# Maturing a Nanobody Against a Ribbon-Helix-Helix Protein, One Mutation at a Time

The target is a ribbon-helix-helix domain-containing protein from unclassified Azospirillum; the sequence shown may be one domain of it. Many proteins of this fold pair up and use their strands to bind DNA.

Target sequence: MKTNKIAIVFTLCETPMTVELEEEFWDGLQDVAACQNTDLATLVERLNCRRGAESLTSALRMFAISYYRSAAKAQESGAVLLRAN

The site of interest centers on the target's strand from K5 to T11, a run that is mostly hydrophobic (I6, A7, I8, V9, F10) with a lysine at one end. Beside it lie the acidic strand residue E20, the helix residues E23, W26 and D27, and then D39, L40 and A41. A binder here meets a greasy strand bordered by negative charge.

The binder is a nanobody, a single antibody domain that usually recognizes its target through three loops, CDR1 to CDR3. Its residues are numbered sequentially along the chain, not by an antibody scheme.

Starting nanobody: QVQLVESGGGLAQAGGSLRLSCAASGRGFSRYSMAWFRQPPGKEREFVAAGSSDMKVLYYADSVKGRFTISRDNAKNTVYLQMNSLKPEDTAVYYCAAREGRPTYRAEGYDYWGQGTQVTVSS

Here is the predicted structure of the unmutated complex.
């Protein structure tokens, strides 16, 4: 069975931090980075700086979930418009 | 264009260690992301580990996290895979791969491949 989990080790300000997420979450975070004209490492560093007491993994997972929820709402609105009439 | 040659494979006992080397020749080694993939007997090739050209971003498959470490030596144009706590399921042909840009865990993203080195782990 193919694993769906990938661990990524980021070296942020000389501190290695390991994040393990499913491929689908990494794909979503990469999409967010592309939309913001940045890269995955920069996005992760930004979230790491703002996470407070929560783990980096938890912060990234919650951020990715927010992205998916926003994308789903946009598609739902688009689908309603396509069905008007 | 870059050419890749793996070495360091062989027979190990479970719990043992091996270090694989991947020597690169050709121009531009310092700008490539490097990865290791493996093909267990009778199975599809699977991702093992990858590192960005500056090694600030390292990818590991869940199955090898904490046991394997990817590293590189730009002076020798070589990438390494340190394999610790070996298990029989680590038995495979290990391939080195290279691409420009950021690393990926998908084999289709890599342009240059070595010929592979056999690793066999006995119980």
């Amino acid at each position: 069975m193919k694993t769906n989990k990938i661990a990524i080790v980021f070296t942020l300000c000389e501190t290695p931090m390991t994040v393990e997420l499913e491929e689908e979450f990494w794909d979503g975070l990469q999409d967010v980075a592309a939309c913001q004209n940045t890269d995955l490492a920069t996005l992760v560093e930004r979230l790491n700086c703002r996470r407070g007491a929560e783990s980096l993994t938890s912060a990234l997972r919650m951020f990715a979930i927010s992205y998916y929820r926003s994308a789903a709402k946009a598609q739902e609105s688009g689908a309603v418009l396509l069905r008007a009439n | 264009q870059v050419q890749l040659v793996e070495s360091g494979g062989g027979l190990a006992q479970a719990g043992g260690s091996l270090r694989l080397s991947c020597a690169a020749s050709g121009r531009g080694f310092s700008r490539y992301s490097m990865a290791w993939f493996r093909q267990p007997p009778g199975k599809e090739r699977e991702f093992v580990a990858a590192g960005s050209s500056d090694m600030k971003v390292l990818y590991y498959a869940d199955s090898v996290k904490g046991r394997f470490t990817i590293s590189r030596d730009n002076a020798k144009n070589t990438v390494y895979l340190q394999m610790n706590s070996l298990k029989p399921e680590d038995t495979a042909v290990y391939y080195c791969a290279a691409r420009e840009g950021r690393p990926t865990y998908r084999a289709e993203g890599y342009d240059y491949w070595g010929q592979g080195t056999q690793v066999t782990v006995s119980s």

The modelled complex for this starting design has no pose that can be trusted, so its contacts cannot be read. Each mutant below is built on the current lead, the best design so far, and replaces it only if it ranks higher. Everything here, structures and rankings alike, is computed rather than measured, so read every binding effect as a prediction.

## 1. L58T

The mutation L58T swaps a leucine in the binder's CDR2 for threonine. The mutant scores below the current lead, which stays unchanged. Neither version has a dependable pose, so no lost contact can be named. Threonine is smaller than leucine, and the lost bulk may be what hurts.

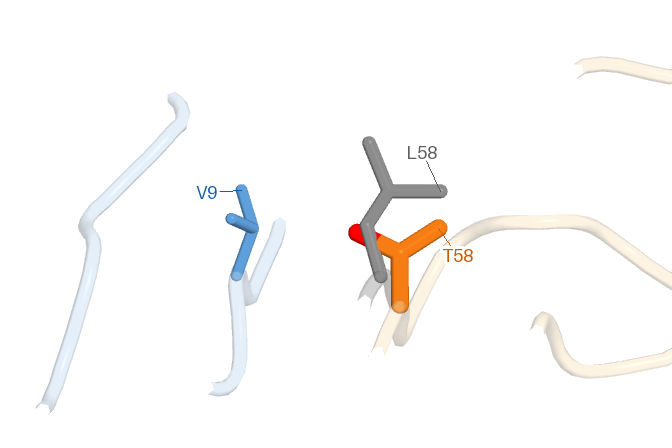
Close-up of L58T, with the old side chain in gray, the new one in orange and target residue V9 in blue. The close-ups each come from a single predicted structure, whose polar contacts are dashed; only those that persist from model to model count as bonds in the text.

## 2. L58M

L58M acts on the same CDR2 position, this time putting in methionine. The calculation rates the mutant level with the current lead, so L58 stays. The pose is still too uncertain to interpret. Leucine and methionine are both hydrophobic and similar in size, which may be why little changes.

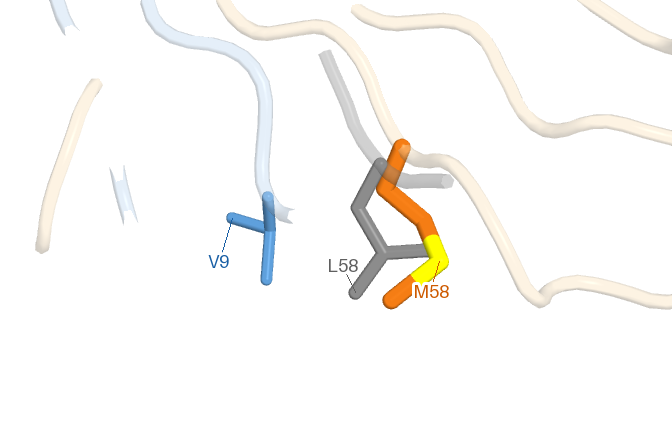
Close-up of L58M, with target residue V9 drawn.

## 3. Y59R

Y59R moves one residue along CDR2 and replaces a tyrosine with arginine. This mutant is disfavored by the calculation, and the lead keeps Y59. With no reliable placement before or after, the contacts cannot explain the drop. What is certain is the chemical change: a neutral aromatic ring gives way to a positively charged chain, which may not suit this part of the interface.

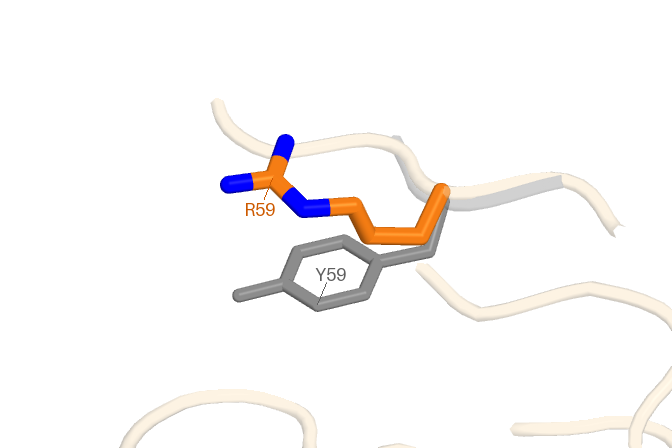
Close-up of Y59R, the old binder laid onto the new pose; no target residue is close enough to be drawn.

## 4. R106M

R106M turns to CDR3, the binder's third loop, and exchanges a charged arginine for hydrophobic methionine. It underperforms the current lead in silico, so R106 remains. The models give no trustworthy contacts for either residue. The mutation removes a positive charge, and that loss is a possible cause, though an unproven one.

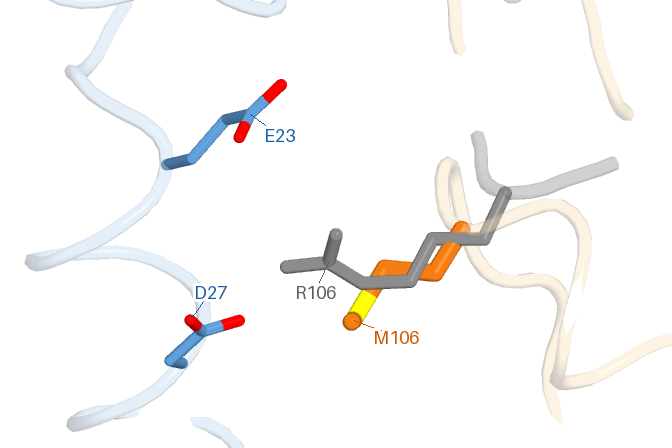
Close-up of R106M, with target residues E23 and D27 drawn.

## 5. Y105N

Y105N changes the neighboring CDR3 residue from tyrosine to asparagine. The mutant ranks below the current lead and is set aside. Again there is no solid pose on either side of the comparison. Asparagine is smaller and has no aromatic ring, and the missing ring may account for the result.

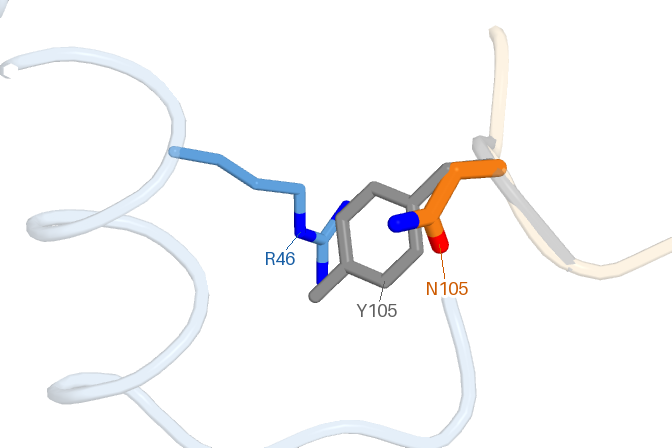
Close-up of Y105N, the old binder laid onto the new pose, with target residue R46 drawn.

## 6. L58Q

L58Q returns to CDR2 and tries glutamine, a polar side chain about as large as leucine. Its score is on a par with the current lead, which carries on as before. The pose stays unresolved, so the contacts say nothing. Since glutamine holds level where the smaller threonine did not, size may matter more than polarity here.

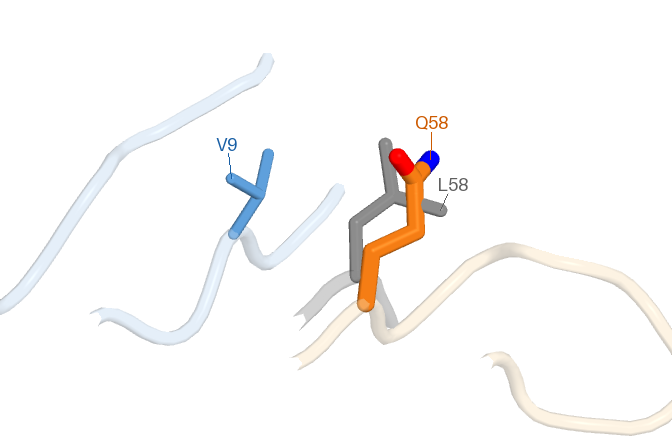
Close-up of L58Q, with target residue V9 drawn.

## 7. L58F + R106H

This mutant joins L58F in CDR2 with R106H in CDR3. The pair outperforms the current lead in silico and becomes the new lead, so F58 and H106 are both carried forward.

For the first time the predicted pose is clear enough to read. F58 forms a hydrogen bond with target V9, backbone to backbone, which ties CDR2 to the target's strand. H106 forms a hydrogen bond to target D27. Histidine is polar and can make such a bond, which may help explain the gain. The two mutations arrive together, however, so neither can claim it alone.

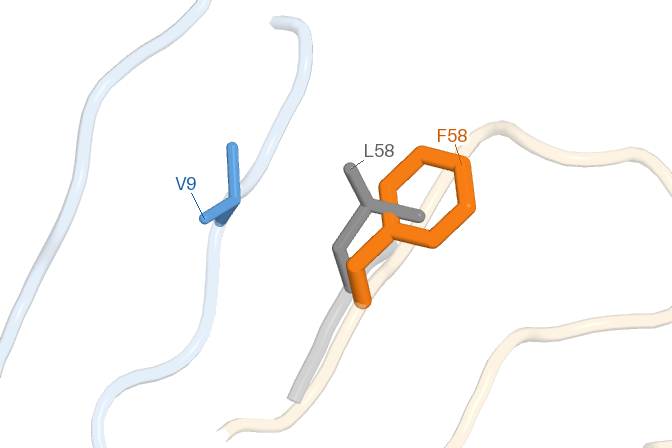
Close-up of L58F, with target residue V9 drawn.

## 8. Y59R

Y59R is tried again, now on a lead whose pose can be read. The mutant falls far below the current lead, and Y59 stays. In the lead, Y59 in CDR2 rests against target I6 and I8; with arginine in its place, the model no longer offers a confident arrangement. A charged side chain is probably a poor partner for two isoleucines.

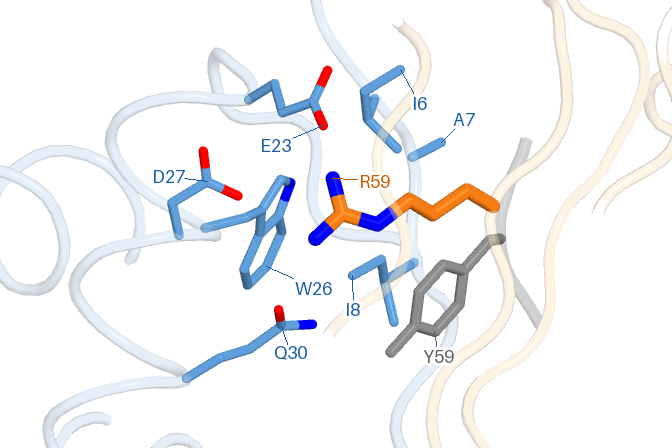
Close-up of Y59R, with target residues I6, A7, I8, E23, W26, D27 and Q30 drawn.

## 9. F58S

F58S replaces the CDR2 phenylalanine with serine. The calculation strongly disfavors it, so F58 is kept. The lead's backbone pairing between F58 and target V9 can no longer be relied on. That bond does not use the side chain, so its loss is not a direct effect of serine's chemistry. The likelier problem is the large drop in size, in line with threonine's poor showing at this position.

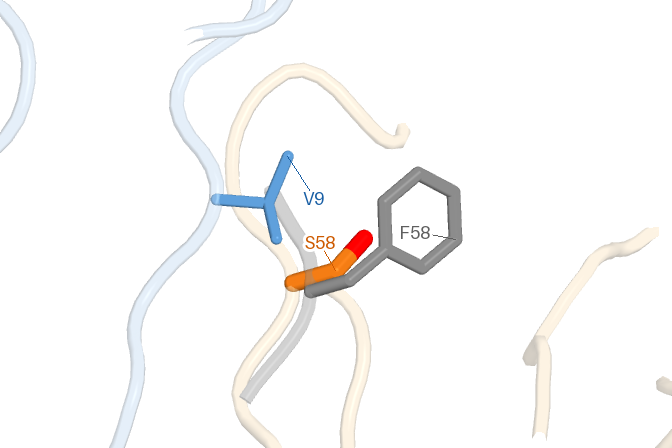
Close-up of F58S, with target residue V9 drawn.

## 10. Y59I

Y59I puts isoleucine, a hydrophobic residue without a ring, at the CDR2 position that touches the strand. It scores below the current lead, which keeps its tyrosine. The contacts of Y59 with target I6 and I8 are not confidently replaced. Isoleucine suits greasy neighbors in principle, so its shorter side chain may be what counts against it.

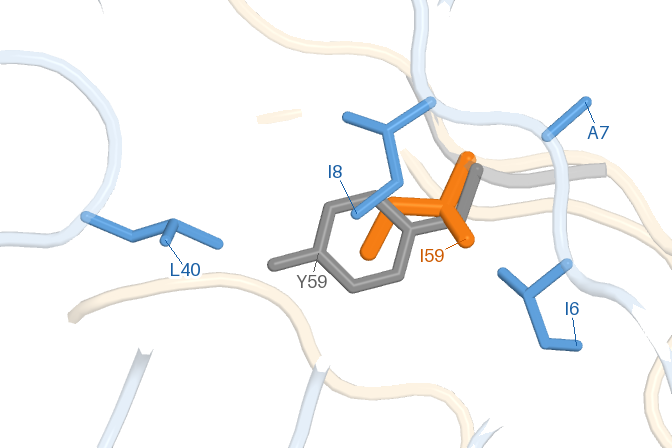
Close-up of Y59I, with target residues I6, A7, I8 and L40 drawn.

## 11. Y59D + Y105F

Here Y59D in CDR2 is combined with Y105F in CDR3. The double mutant scores far below the current lead, and neither mutation is kept.

In the lead, Y59 lies against target I6 and I8. Y105 touches I6, E23, W26 and D27, and its side chain also forms hydrogen bonds to D27 and to the backbone of E23 and D27. None of this survives in a pose worth trusting. Aspartate's negative charge looks ill suited to the isoleucines, but the pair alone cannot show which mutation does the damage.

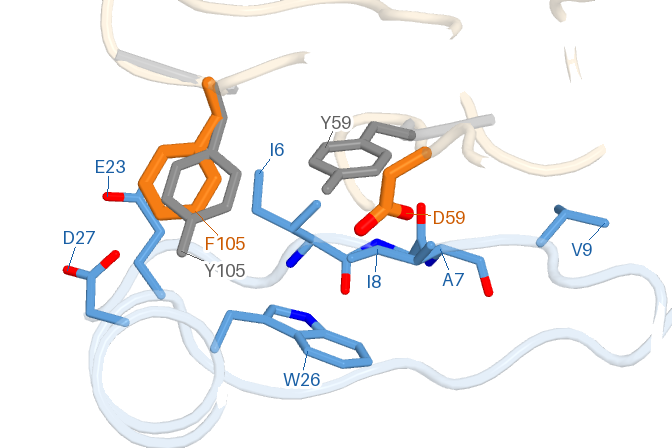
Close-up of Y59D and Y105F, the mutant laid onto the earlier design's pose, with target residues I6, A7, I8, V9, E23, W26 and D27 drawn.

## 12. V57F + F58L

V57F and F58L alter adjacent CDR2 residues, the second restoring the leucine of the starting design. Together they underperform the current lead in silico, so V57 and F58 remain. In the lead, V57 sits against target F10 while F58 pairs with V9 through the backbone; neither contact is dependable in the mutant. Phenylalanine is much bulkier than valine and may crowd its spot, but the test does not separate the two changes.

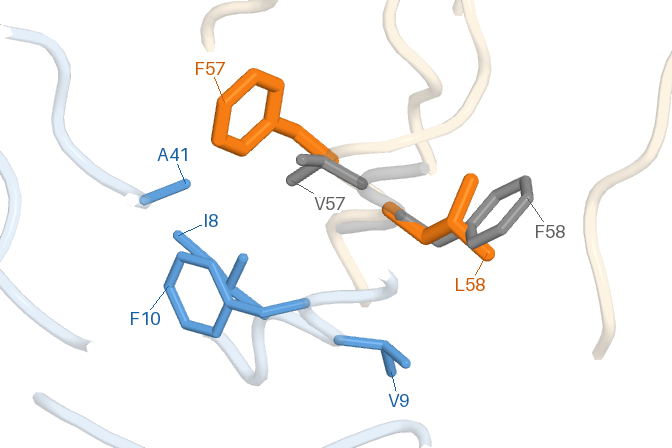
Close-up of V57F and F58L, with target residues I8, V9, F10 and A41 drawn.

## 13. Y59M

Y59M offers methionine at the CDR2 position facing the isoleucines. The mutant scores above the current lead and takes its place, carrying M59 forward.

The contacts do not explain this. M59 still touches target I8, but the contact with I6 is gone, and so is the one between the binder's neighboring Y60 and target V9. Methionine is hydrophobic and longer than isoleucine, which fits its better result, yet the reason it surpasses tyrosine stays open.

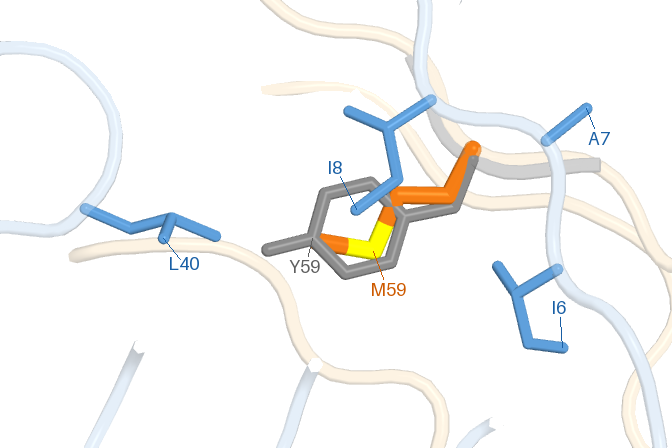
Close-up of Y59M, with target residues I6, A7, I8 and L40 drawn.

## 14. R102N + Y105H

Both mutations lie in CDR3: R102N and Y105H. The calculation heavily disfavors the pair, and the lead is unchanged. Before the change, R102 forms a salt bridge with target D39, and Y105 combines its contacts along I6, E23, W26 and D27 with hydrogen bonds. Afterwards no confident placement remains for either residue. Asparagine lacks the charge needed for a salt bridge, but how much of the fall belongs to each mutation is unknown.

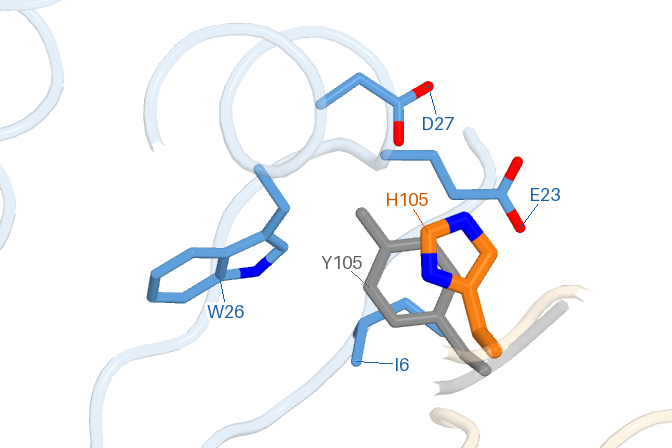
Close-up of Y105H, with target residues I6, E23, W26 and D27 drawn.

## 15. Y105D

Y105D places an aspartate at the center of the CDR3 contact. The mutant ranks far below the current lead, and Y105 is retained. The tyrosine's contacts with target I6, E23, W26 and D27, and its hydrogen bonds, are all lost from any reliable pose. Aspartate brings a negative charge close to the acidic E23 and D27, and repulsion is a plausible cause.

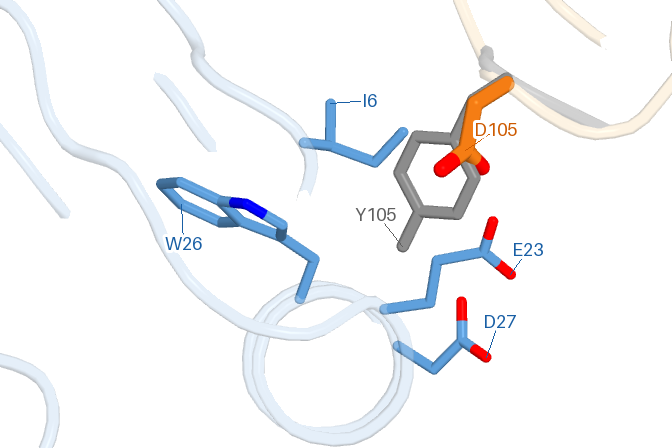
Close-up of Y105D, the mutant laid onto the earlier design's pose, with target residues I6, E23, W26 and D27 drawn.

## 16. Y105K

Y105K tests the opposite charge at the same CDR3 position. It too lands far below the current lead, so the tyrosine stays. Lysine might be expected to attract target E23 and D27, yet the model finds no trustworthy pose for it. Opposite charge does not seem to make up for losing the aromatic ring that lies against I6 and W26.

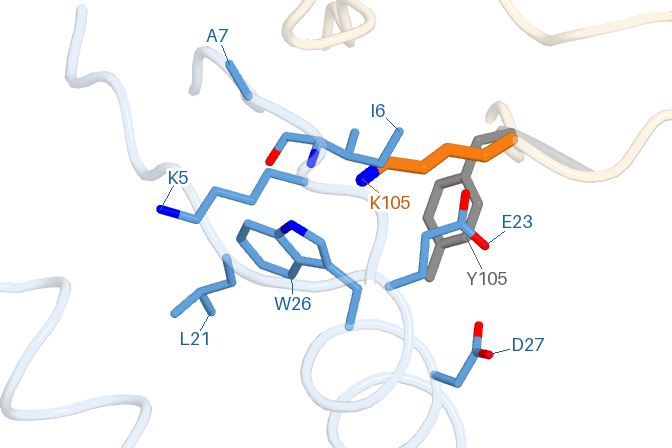
Close-up of Y105K, the mutant laid onto the earlier design's pose, with target residues K5, I6, A7, L21, E23, W26 and D27 drawn.

## 17. Y105F

Y105F, seen earlier only alongside Y59D, now stands alone. It is favored by the calculation, and F105 enters the new lead.

Phenylalanine is tyrosine without the hydroxyl group. The hydrogen bonds to target E23 and D27 disappear, while the contacts with I6, E23, W26 and D27 all remain. The ring therefore seems to matter more than the hydrogen bonds, though the contacts do not show why losing them should help. The result also suggests that Y59D caused the earlier double mutant's fall, with the caution that position 59 was then tyrosine and is now methionine.

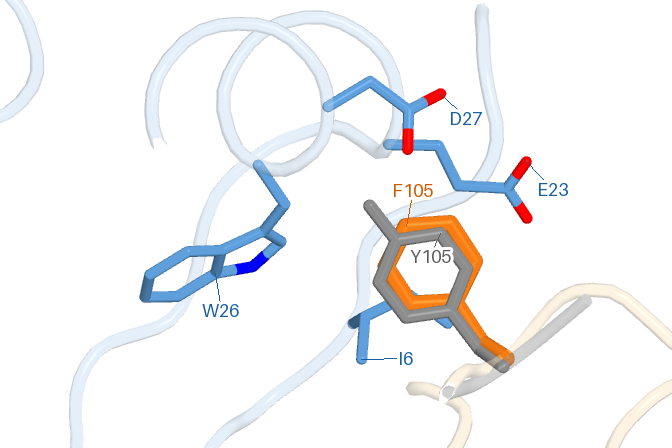
Close-up of Y105F, with target residues I6, E23, W26 and D27 drawn.

## 18. F105M

F105M keeps this CDR3 position hydrophobic but removes the ring. The mutant scores far below the current lead, which holds on to F105. The phenylalanine's contacts with target I6, E23, W26 and D27 have no dependable counterpart in the methionine model. Hydrophobic character alone is apparently not enough here; an aromatic side chain seems to be needed.

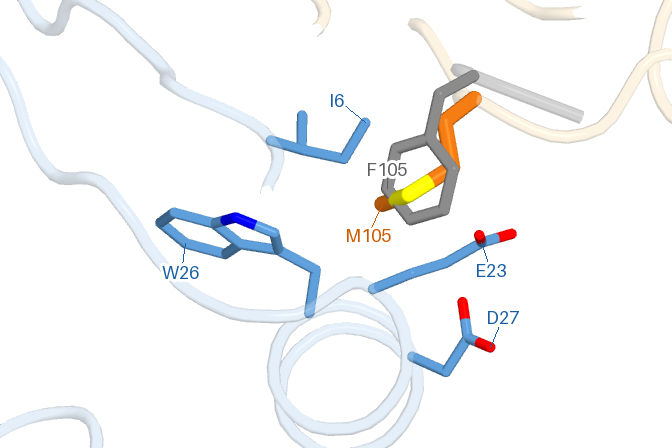
Close-up of F105M, with target residues I6, E23, W26 and D27 drawn.

## 19. M59Y + R102Q

M59Y restores the original CDR2 tyrosine, while R102Q changes a CDR3 arginine to glutamine. The pair outscores the current lead, so Y59 and Q102 are carried forward.

Y59 regains target I6 while keeping I8, where M59 reached only I8. In CDR3, R102 had come to make only marginal contact with target D39, and Q102 now rests against it. Glutamine gives up the charge that could attract D39, but it is polar and can still suit an acidic neighbor. The gain belongs to the pair, and neither mutation has been tested alone on this lead.

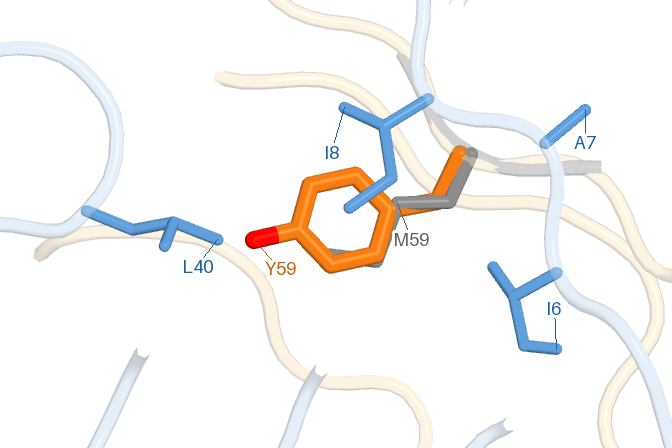
Close-up of M59Y, with target residues I6, A7, I8 and L40 drawn.

## The final design

The last mutant is the best overall, and the calculation places it far above the starting design. It differs from the start by L58F, R102Q, Y105F and R106H; position 59 has gone from tyrosine to methionine and back.

Final nanobody: QVQLVESGGGLAQAGGSLRLSCAASGRGFSRYSMAWFRQPPGKEREFVAAGSSDMKVFYYADSVKGRFTISRDNAKNTVYLQMNSLKPEDTAVYYCAAREGQPTFHAEGYDYWGQGTQVTVSS

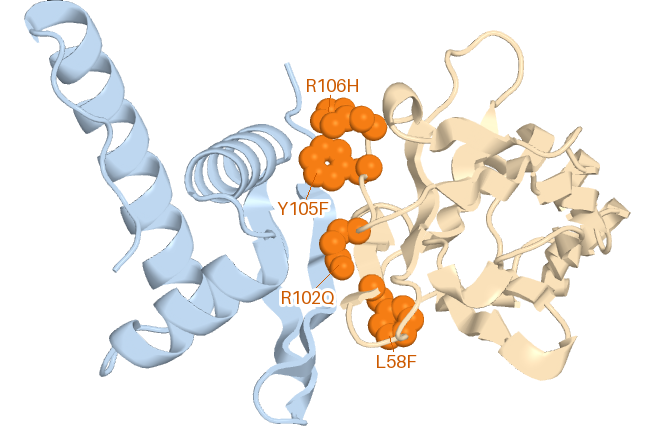
The whole final complex, with the target in pale blue, the binder in pale orange and the side chains that differ from the start shown as orange spheres.

## What this target wants from a binder

The predictions favor a binder that lines up with the target's K5 to T11 strand and reaches across to its acidic helix. In the final model, binder residues K56, F58, Y60 and D62 form backbone hydrogen bonds with target T11, V9, A7 and K5 in turn. Around them, F47 touches I6, V57 touches F10, and K65 forms a salt bridge with E20. D62 also sits near E20, which has the same charge, so extra negative charge there looks unwise, though no mutant tests it.

Position 105 gives the clearest lesson. It favors an aromatic ring against I6, E23, W26 and D27, and phenylalanine scores above tyrosine. Asparagine, aspartate, lysine and methionine all fall short. Histidine fails too, but only in company with R102N.

Position 59 favors a long, uncharged side chain that can lie along I6 and I8. Tyrosine and methionine both serve, and which is better remains unsettled, because tyrosine returned together with R102Q. Arginine and isoleucine are disfavored, as is aspartate in its one paired test.

Position 58 favors size. Small threonine and serine score poorly, methionine and glutamine merely match leucine, and phenylalanine is in the best design. Its advantage over leucine was never tested in isolation.

At position 106, histidine's hydrogen bond to D27 looks useful, though it arrived with L58F; methionine is disfavored. At position 102, glutamine beside D39 appears in the best design, but again as half of a pair. Valine at 57 is best left alone, since the only change tried there, made together with F58L, scored worse.